The target was tubulin-specific chaperone A from Pancrustacea: MADPRIKQLRIKTGILKRTYKEKISYEKEAEQIQEKIRKMQEEGQEVYYIKKQDQLLQETQNVIPDTQKRLNAAYHDLKTLVETETELEEAEEYLAAKAVIEESASHITA

The starting binder was an antibody Fv: VH: QITLKESGPTLVKPTQTLTLTCTFSGFSLFASHIEISWIRQPPGKALEWLASIDGDGDTDNNPSLKSRLTVTKDTSKNQVVLTMTNMDPVDTATYYCARSDSRYGQGGLFKVWGQGTLVTVSS VL: DIQMTQSPSSLSTSVGDRVTITCRASQGILDKLAWYQQKPGKAPKLLIYAASKLASGVASRFSGSGSGTDFTFTISSLQPEDVATYFCQQYDADSWTFGQGTKLEIK

The two are predicted to dock like this:
Amino acid sequence: MADPRIKQLRIKTGILKRTYKEKISYEKEAEQIQEKIRKMQEEGQEVYYIKKQDQLLQETQNVIPDTQKRLNAAYHDLKTLVETETELEEAEEYLAAKAVIEESASHITA
Amino acid sequence: QITLKESGPTLVKPTQTLTLTCTFSGFSLFASHIEISWIRQPPGKALEWLASIDGDGDTDNNPSLKSRLTVTKDTSKNQVVLTMTNMDPVDTATYYCARSDSRYGQGGLFKVWGQGTLVTVSS
Amino acid sequence: DIQMTQSPSSLSTSVGDRVTITCRASQGILDKLAWYQQKPGKAPKLLIYAASKLASGVASRFSGSGSGTDFTFTISSLQPEDVATYFCQQYDADSWTFGQGTKLEIK
């Protein structure tokens, strides 16, 4: 029977890893839409099409605060587990958790 | 209108590799928040999520199946391909592909499904 | 994996009756729970998400409630077309998991 603490490390690592990837992807998507709008304006494209892109940009930007909230929560949840379960420090799952914590740390805002 | 359809063999022998293709229409798999997942259902049993791929090409596999699973996409053909190695009779199931949108924490919420394809693993 | 346990496994009742199905998660999943309807030979159809929100085009007789670990799915007045198997699913953890299903029949 697998150690339940190892199972929790794996689950919480997955949540953090997925949420971190989502934030990076949404920020990248927002930047790409902003650049597309800039190019459309330079090309003199019709306002209707530029407005549709601006609507898409706002939808993408509106997702980022929610994603940030979920990322912060996932980070602290996993970090607490890693700090509590130091006796597992040689386990593959523990090392994977620490790696994701380190990778995502600079993107945590609360 | 978004549609998905699974295709591939209906009978494989134990130890063989299964390859299934999900062909979809009504969208292109480019956006990072759009995902195609593979889900299976053994006869009379619960659904089991297998793997997912998104518009960036990032994949996510059910850890209980470890390295048996590979998911790839061909965006120009509107196809996602599941490969599952070392098939066993317990892997007999209906295999579905499904589409989700990961925004607002809704990854794993499967709104559109293919019709499914039954795969029997028998010697 | 987070285990999802449904109750009952089967249920037989009459048209017009109130139907209640429960789902329990092995750990907290906030409100990240969905309910699906599956008719024989068909793919699942999403009915409820976020524990209590109706999916687009779903009849108002379907409802859900709960948070954390304990969730309830209700059909307020059973209709003949509601004969199906109903599944809960958590989408909180990265390895998304489903309940074993509740087969609903009409007497």

The site was a helical surface running from Lys7 to Glu29, together with Asn62, Val63, Asp66 and Arg70. No binding was measured, and every structure and outcome described here came from computation. Numbering is sequential along each chain and follows no antibody scheme. Binder residues are labelled heavy-chain or light-chain, and unlabelled residues belong to the target. Each candidate carried one mutation and was compared with the baseline, the best design up to that point, which changed only where stated.

Heavy-chain R103M replaced a CDR-H3 arginine that lay against target Tyr26 and Val63. The calculation disfavored this candidate. It could not be placed on the target with confidence, so no new contacts could be assigned. Methionine is long and flexible but lacks the charged guanidinium group, which may have helped to position the loop.

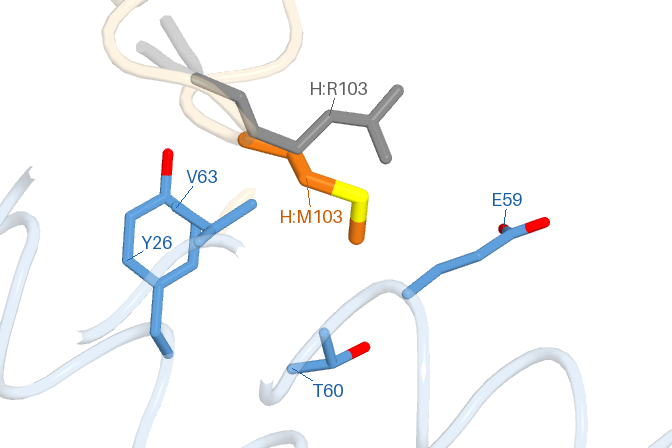
Heavy-chain R103M, with the old side chain in gray, the new one in orange, and target Tyr26, Glu59, Thr60 and Val63 in blue. Throughout, dashed lines are the polar contacts of just the one model drawn; the text follows the consensus of the predictions, so the two can differ.

Heavy-chain R103I exchanged the same arginine, beside Tyr26 and Val63, for a shorter, branched residue. It too was disfavored and gave no reliable binding geometry. Hydrophobicity alone apparently could not substitute for arginine.

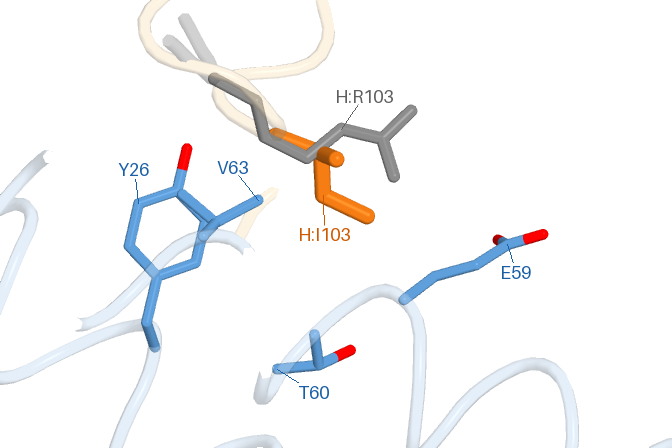
Heavy-chain R103I with target Tyr26, Glu59, Thr60 and Val63.

Heavy-chain G105L added a side chain to a CDR-H3 glycine that only grazed Asp66 and Arg70. The mutation was disfavored by the calculation. The arrangement of the complex was uncertain, but leucine may have restricted the loop or suited these charged neighbors poorly.

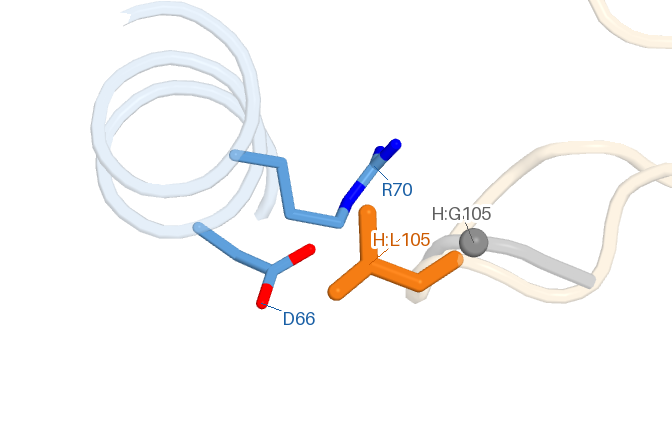
Heavy-chain G105L, laid onto the baseline pose, with target Asp66 and Arg70.

Further along CDR-H3, heavy-chain G107E put an acid in place of a glycine in marginal contact with Arg18. The calculation disfavored it. No dependable pose emerged, and hence no evidence of a salt bridge to Arg18. The small size or backbone freedom of glycine may have mattered more than a complementary charge.

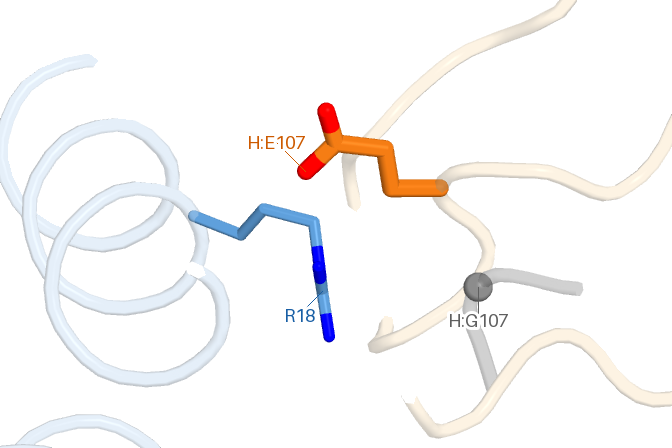
Heavy-chain G107E with target Arg18.

In CDR-L3, light-chain D92Y replaced an aspartate that scarcely reached Ile15. This candidate was strongly favored by the calculation and became the baseline. The tyrosine packed against Ile15, as did the adjacent light-chain Ala93, while light-chain Asp94 lost its contact with Gly14. An aromatic ring probably covered the nonpolar isoleucine far better than a carboxylate, which is costly to remove from water.

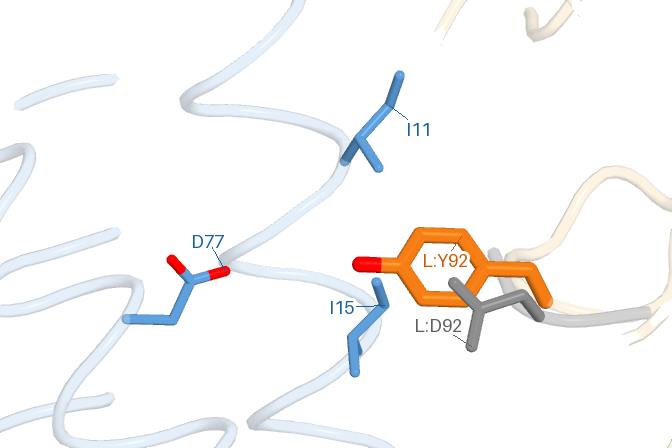
Light-chain D92Y with target Ile11, Ile15 and Asp77.

Heavy-chain D58S removed a CDR-H2 aspartate that both packed against Lys21 and formed a salt bridge with it. The calculation showed no clear preference. Serine kept the packing without the salt bridge, and elsewhere light-chain Asp94 regained Gly14 as light-chain Ala93 left Ile15. The charge pair seemed dispensable, perhaps because heavy-chain Asp54 also paired with Lys21.

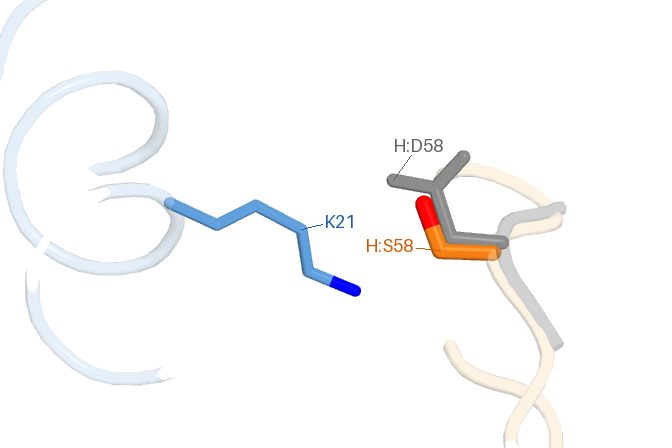
Heavy-chain D58S with target Lys21.

Heavy-chain A31H enlarged a CDR-H1 alanine that had no consistent contact with the target. It was neither favored nor disfavored. The histidine formed a hydrogen bond to Glu29, but light-chain Ala93 no longer packed against Ile15. These changes may have cancelled, or the new bond may have offered little over bonding to water.

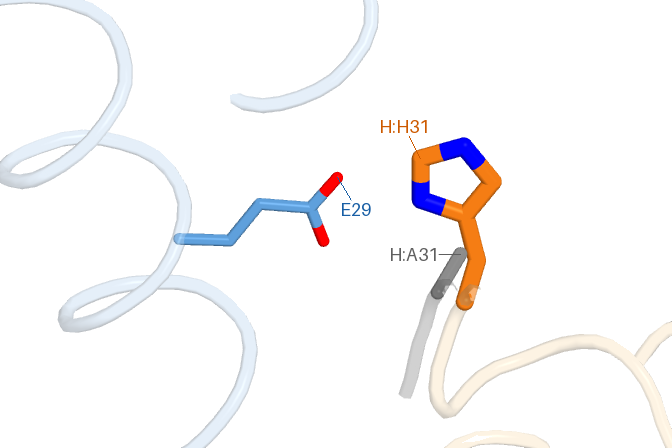
Heavy-chain A31H with target Glu29.

Heavy-chain R103P introduced proline at the CDR-H3 arginine, which in this baseline rested on Val63. The calculation strongly disfavored the change. Proline still touched Val63, heavy-chain Ser32 and heavy-chain His33 gained backbone hydrogen bonds to Ser25, and that histidine also packed against Glu22. However, light-chain Asp1 lost its backbone hydrogen bond to Lys7, and light-chain Ala93 lost Ile15. Together with the methionine and isoleucine results, this suggested that arginine supplied more than nonpolar contact, with the rigidity of proline a possible further cost.

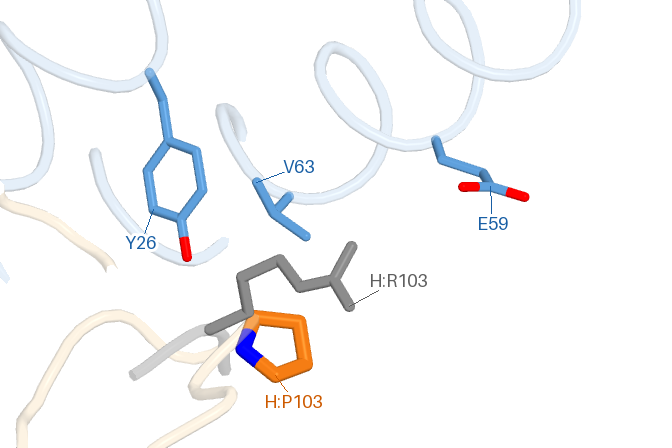
Heavy-chain R103P with target Tyr26, Glu59 and Val63.

Heavy-chain G105I placed a β-branched residue at the glycine bordering Asp66 and Arg70. This candidate was heavily disfavored. Isoleucine found no stable partner, heavy-chain Tyr104 lost Asp66, and light-chain Ala93 lost Ile15. New hydrogen bonds from heavy-chain Ser32 to Ser25 and heavy-chain Ser102 to Tyr26 did not compensate, nor did a salt bridge from heavy-chain Arg103 to Glu29. As with leucine, bulk here probably distorted a loop conformation that glycine allowed.

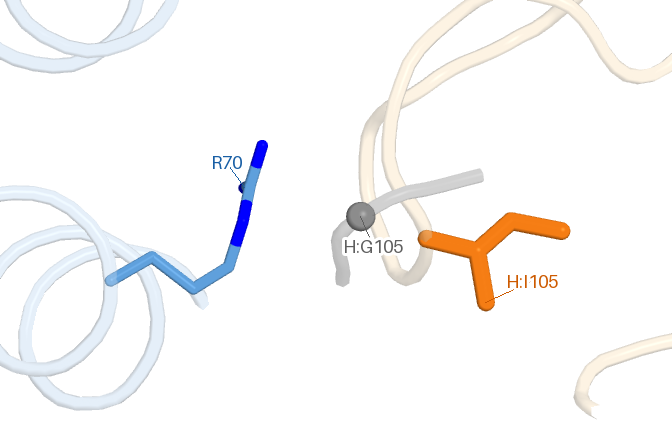
Heavy-chain G105I with target Arg70.

Heavy-chain Y104G deleted the CDR-H3 ring that lay across Val63 and Asp66. The calculation disfavored its removal. The new glycine made backbone hydrogen bonds to Glu22 and Tyr26, and heavy-chain Gly105 made one to Glu22. Meanwhile, Tyr26 lost its contacts with heavy-chain His33 and heavy-chain Ser102, and Val63 lost heavy-chain Arg103. The loop appeared to resettle, with backbone bonds a poor exchange for aromatic packing.

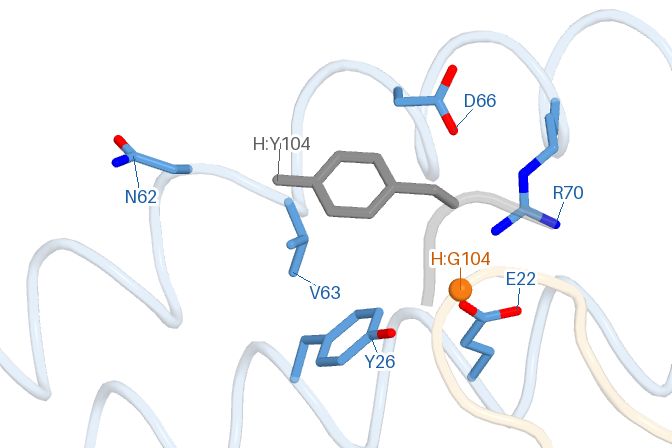
Heavy-chain Y104G with target Glu22, Tyr26, Asn62, Val63, Asp66 and Arg70.

In CDR-L1, light-chain Q27R replaced a glutamine hydrogen-bonded to Gln8. The candidate was disfavored by the calculation. Arginine packed against Ile11 instead, and the backbone hydrogen bond between light-chain Asp1 and Lys7 disappeared. The lost polar contacts probably outweighed the packing, and a positive charge near Lys7 may have added to the cost.

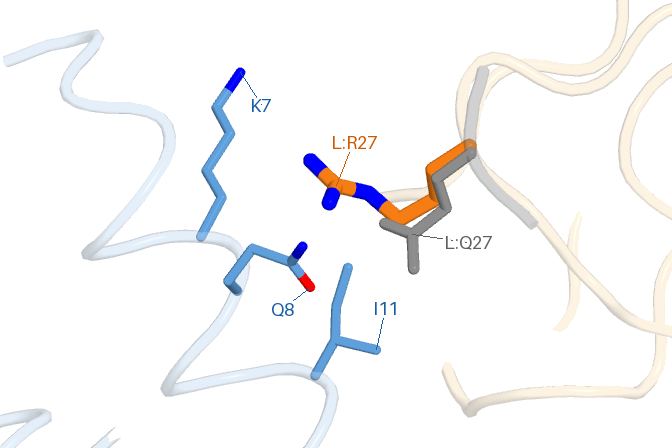
Light-chain Q27R with target Lys7, Gln8 and Ile11.

Heavy-chain S102T added a methyl group to the CDR-H3 serine that hydrogen-bonded to Tyr26. The calculation was essentially indifferent. Threonine kept the bond, suggesting that the hydroxyl was the useful feature and the methyl was simply tolerated.

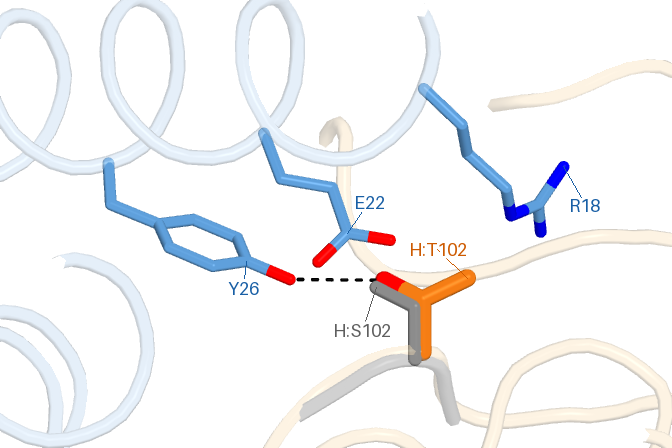
Heavy-chain S102T with target Arg18, Glu22 and Tyr26.

Heavy-chain D58K reversed the charge of the CDR-H2 aspartate paired with Lys21. The reversal was disfavored. The introduced lysine made no lasting target contact. Since uncharged serine had been tolerated, repulsion from Lys21 and the loss of packing were likelier causes than the missing salt bridge.

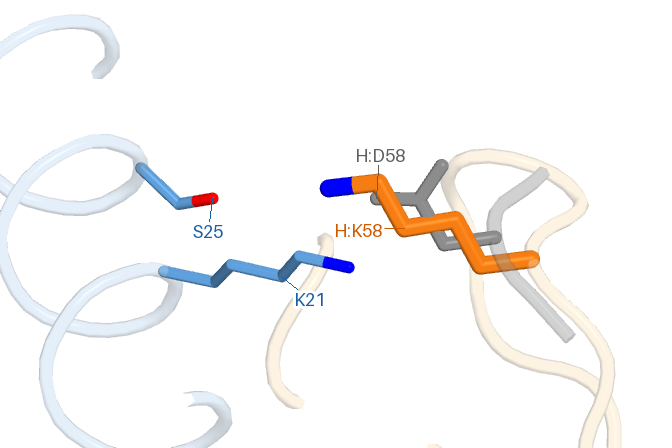
Heavy-chain D58K with target Lys21 and Ser25.

Heavy-chain Y104W substituted a larger ring for the tyrosine on Val63 and Asp66. Neither design was clearly favored over the other. Tryptophan retained both contacts and also reached Asn62. Taken with the glycine result, this implied that an aromatic surface was useful here but that enlarging it added little.

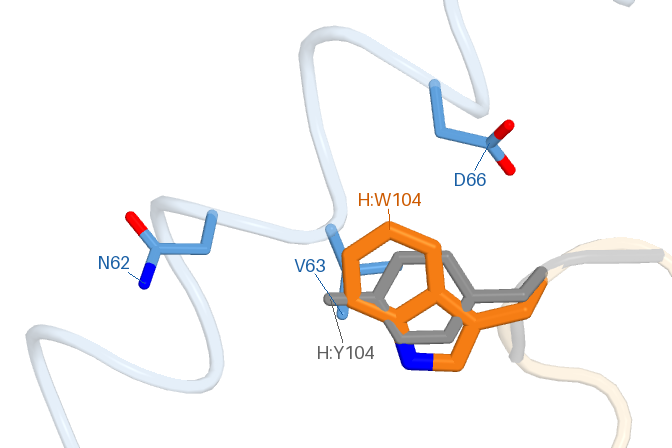
Heavy-chain Y104W with target Asn62, Val63 and Asp66.

Light-chain W96Q replaced the CDR-L3 tryptophan that packed against Arg18. The calculation disfavored it by a wide margin. Glutamine hydrogen-bonded to Arg18, but the binder shifted on the target. Salt bridges from heavy-chain Glu35 to Arg18 and heavy-chain Asp58 to Lys21 were lost, as was the packing of heavy-chain His33 against Tyr26. In their place, heavy-chain Ser32 and heavy-chain Asp54 made new contacts with Lys21, and heavy-chain Asp60 paired with Lys17. The indole probably helped hold the interface in register, perhaps through a cation–π interaction that an amide could not reproduce.

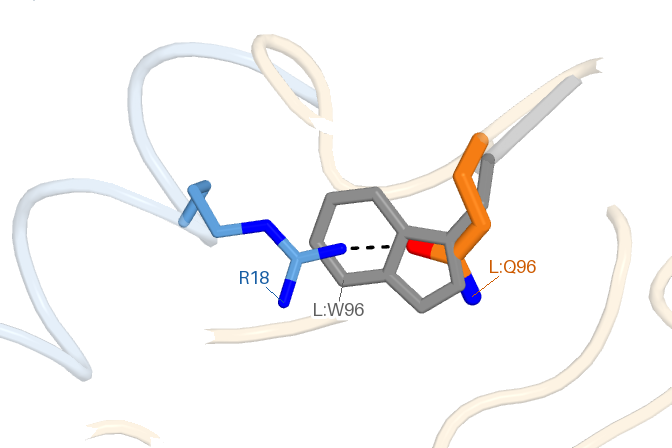
Light-chain W96Q with target Arg18, the baseline binder being laid onto the candidate's pose.

Heavy-chain G55H added an imidazole to a CDR-H2 glycine that had no regular target contact. The calculation favored this candidate, which became the baseline with light-chain D92Y retained. The histidine itself only brushed Ser25. Heavy-chain Ser32, however, now packed against Ser25 and Glu29 and made a backbone hydrogen bond to Glu29, while heavy-chain His33 left Tyr26. The benefit may have been indirect, through an adjustment of CDR-H1, since the histidine's own contact explained little.

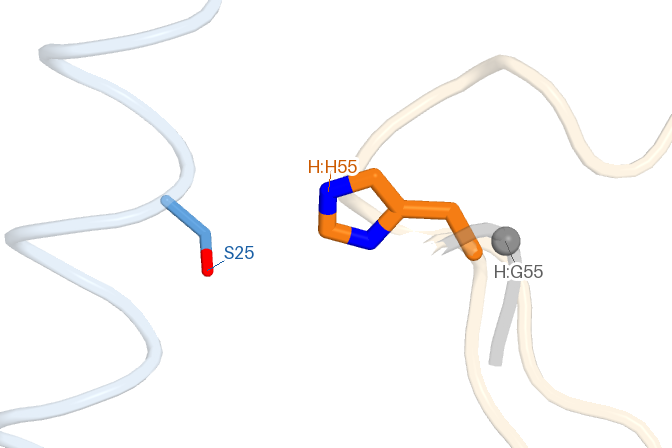
Heavy-chain G55H with target Ser25.

Light-chain D94E lengthened a CDR-L3 aspartate that made only glancing contact with Arg18. The mutation was favored by the calculation and was kept. Glutamate formed a salt bridge with Arg18, although heavy-chain Ser32 lost its backbone hydrogen bond to Glu29. The extra methylene probably brought the same charge within pairing distance.

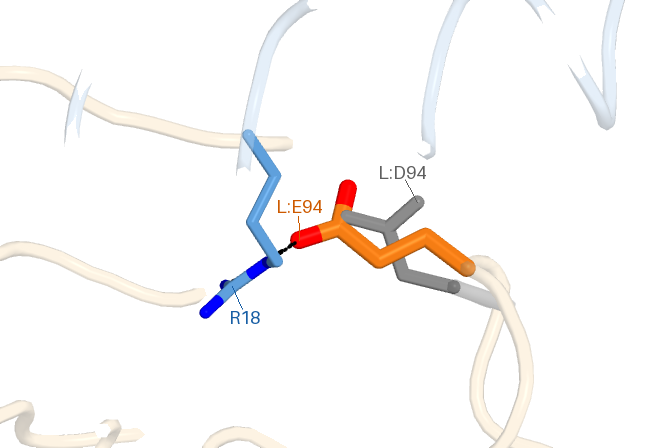
Light-chain D94E with target Arg18.

The best design overall combined light-chain D92Y, heavy-chain G55H and light-chain D94E. It was strongly favored over the starting Fv, and its interface was predicted with confidence. Its sequence was: VH: QITLKESGPTLVKPTQTLTLTCTFSGFSLFASHIEISWIRQPPGKALEWLASIDHDGDTDNNPSLKSRLTVTKDTSKNQVVLTMTNMDPVDTATYYCARSDSRYGQGGLFKVWGQGTLVTVSS VL: DIQMTQSPSSLSTSVGDRVTITCRASQGILDKLAWYQQKPGKAPKLLIYAASKLASGVASRFSGSGSGTDFTFTISSLQPEDVATYFCQQYYAESWTFGQGTKLEIK

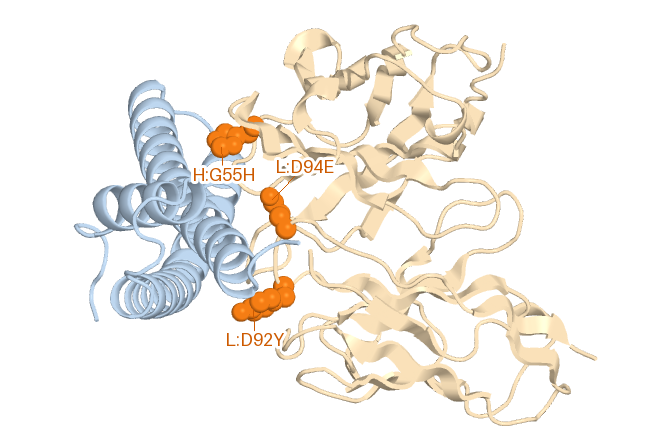
The whole final complex, with the target in pale blue, the binder in pale orange, and side chains that differ from the start as orange spheres.

Overall, the predictions favored a binder that met the target's basic residues with acids and covered its nonpolar patches with rings. Arg18 was paired with heavy-chain Glu35, heavy-chain Asp60 and light-chain Glu94, and lay against light-chain Trp96. Lys21 was paired with aspartates at heavy-chain positions 54, 56 and 58, the last of which also accepted serine. Ile15 was better served by tyrosine than by aspartate at light-chain position 92, and Gln8 by glutamine than by arginine at light-chain position 27. Facing Tyr26, Val63 and Asp66, the preferred heavy-chain loop had a small hydroxyl residue at 102, arginine at 103 and an aromatic residue at 104. Histidine was favored at heavy-chain position 55, where it accompanied the packing of heavy-chain Ser32 against Ser25 and Glu29.

The predictions argued against a positive charge facing Lys21, nonpolar replacements for heavy-chain Arg103, large side chains at heavy-chain glycines 105 and 107, and loss of the rings at heavy-chain position 104 or light-chain position 96, even when new hydrogen bonds formed in exchange.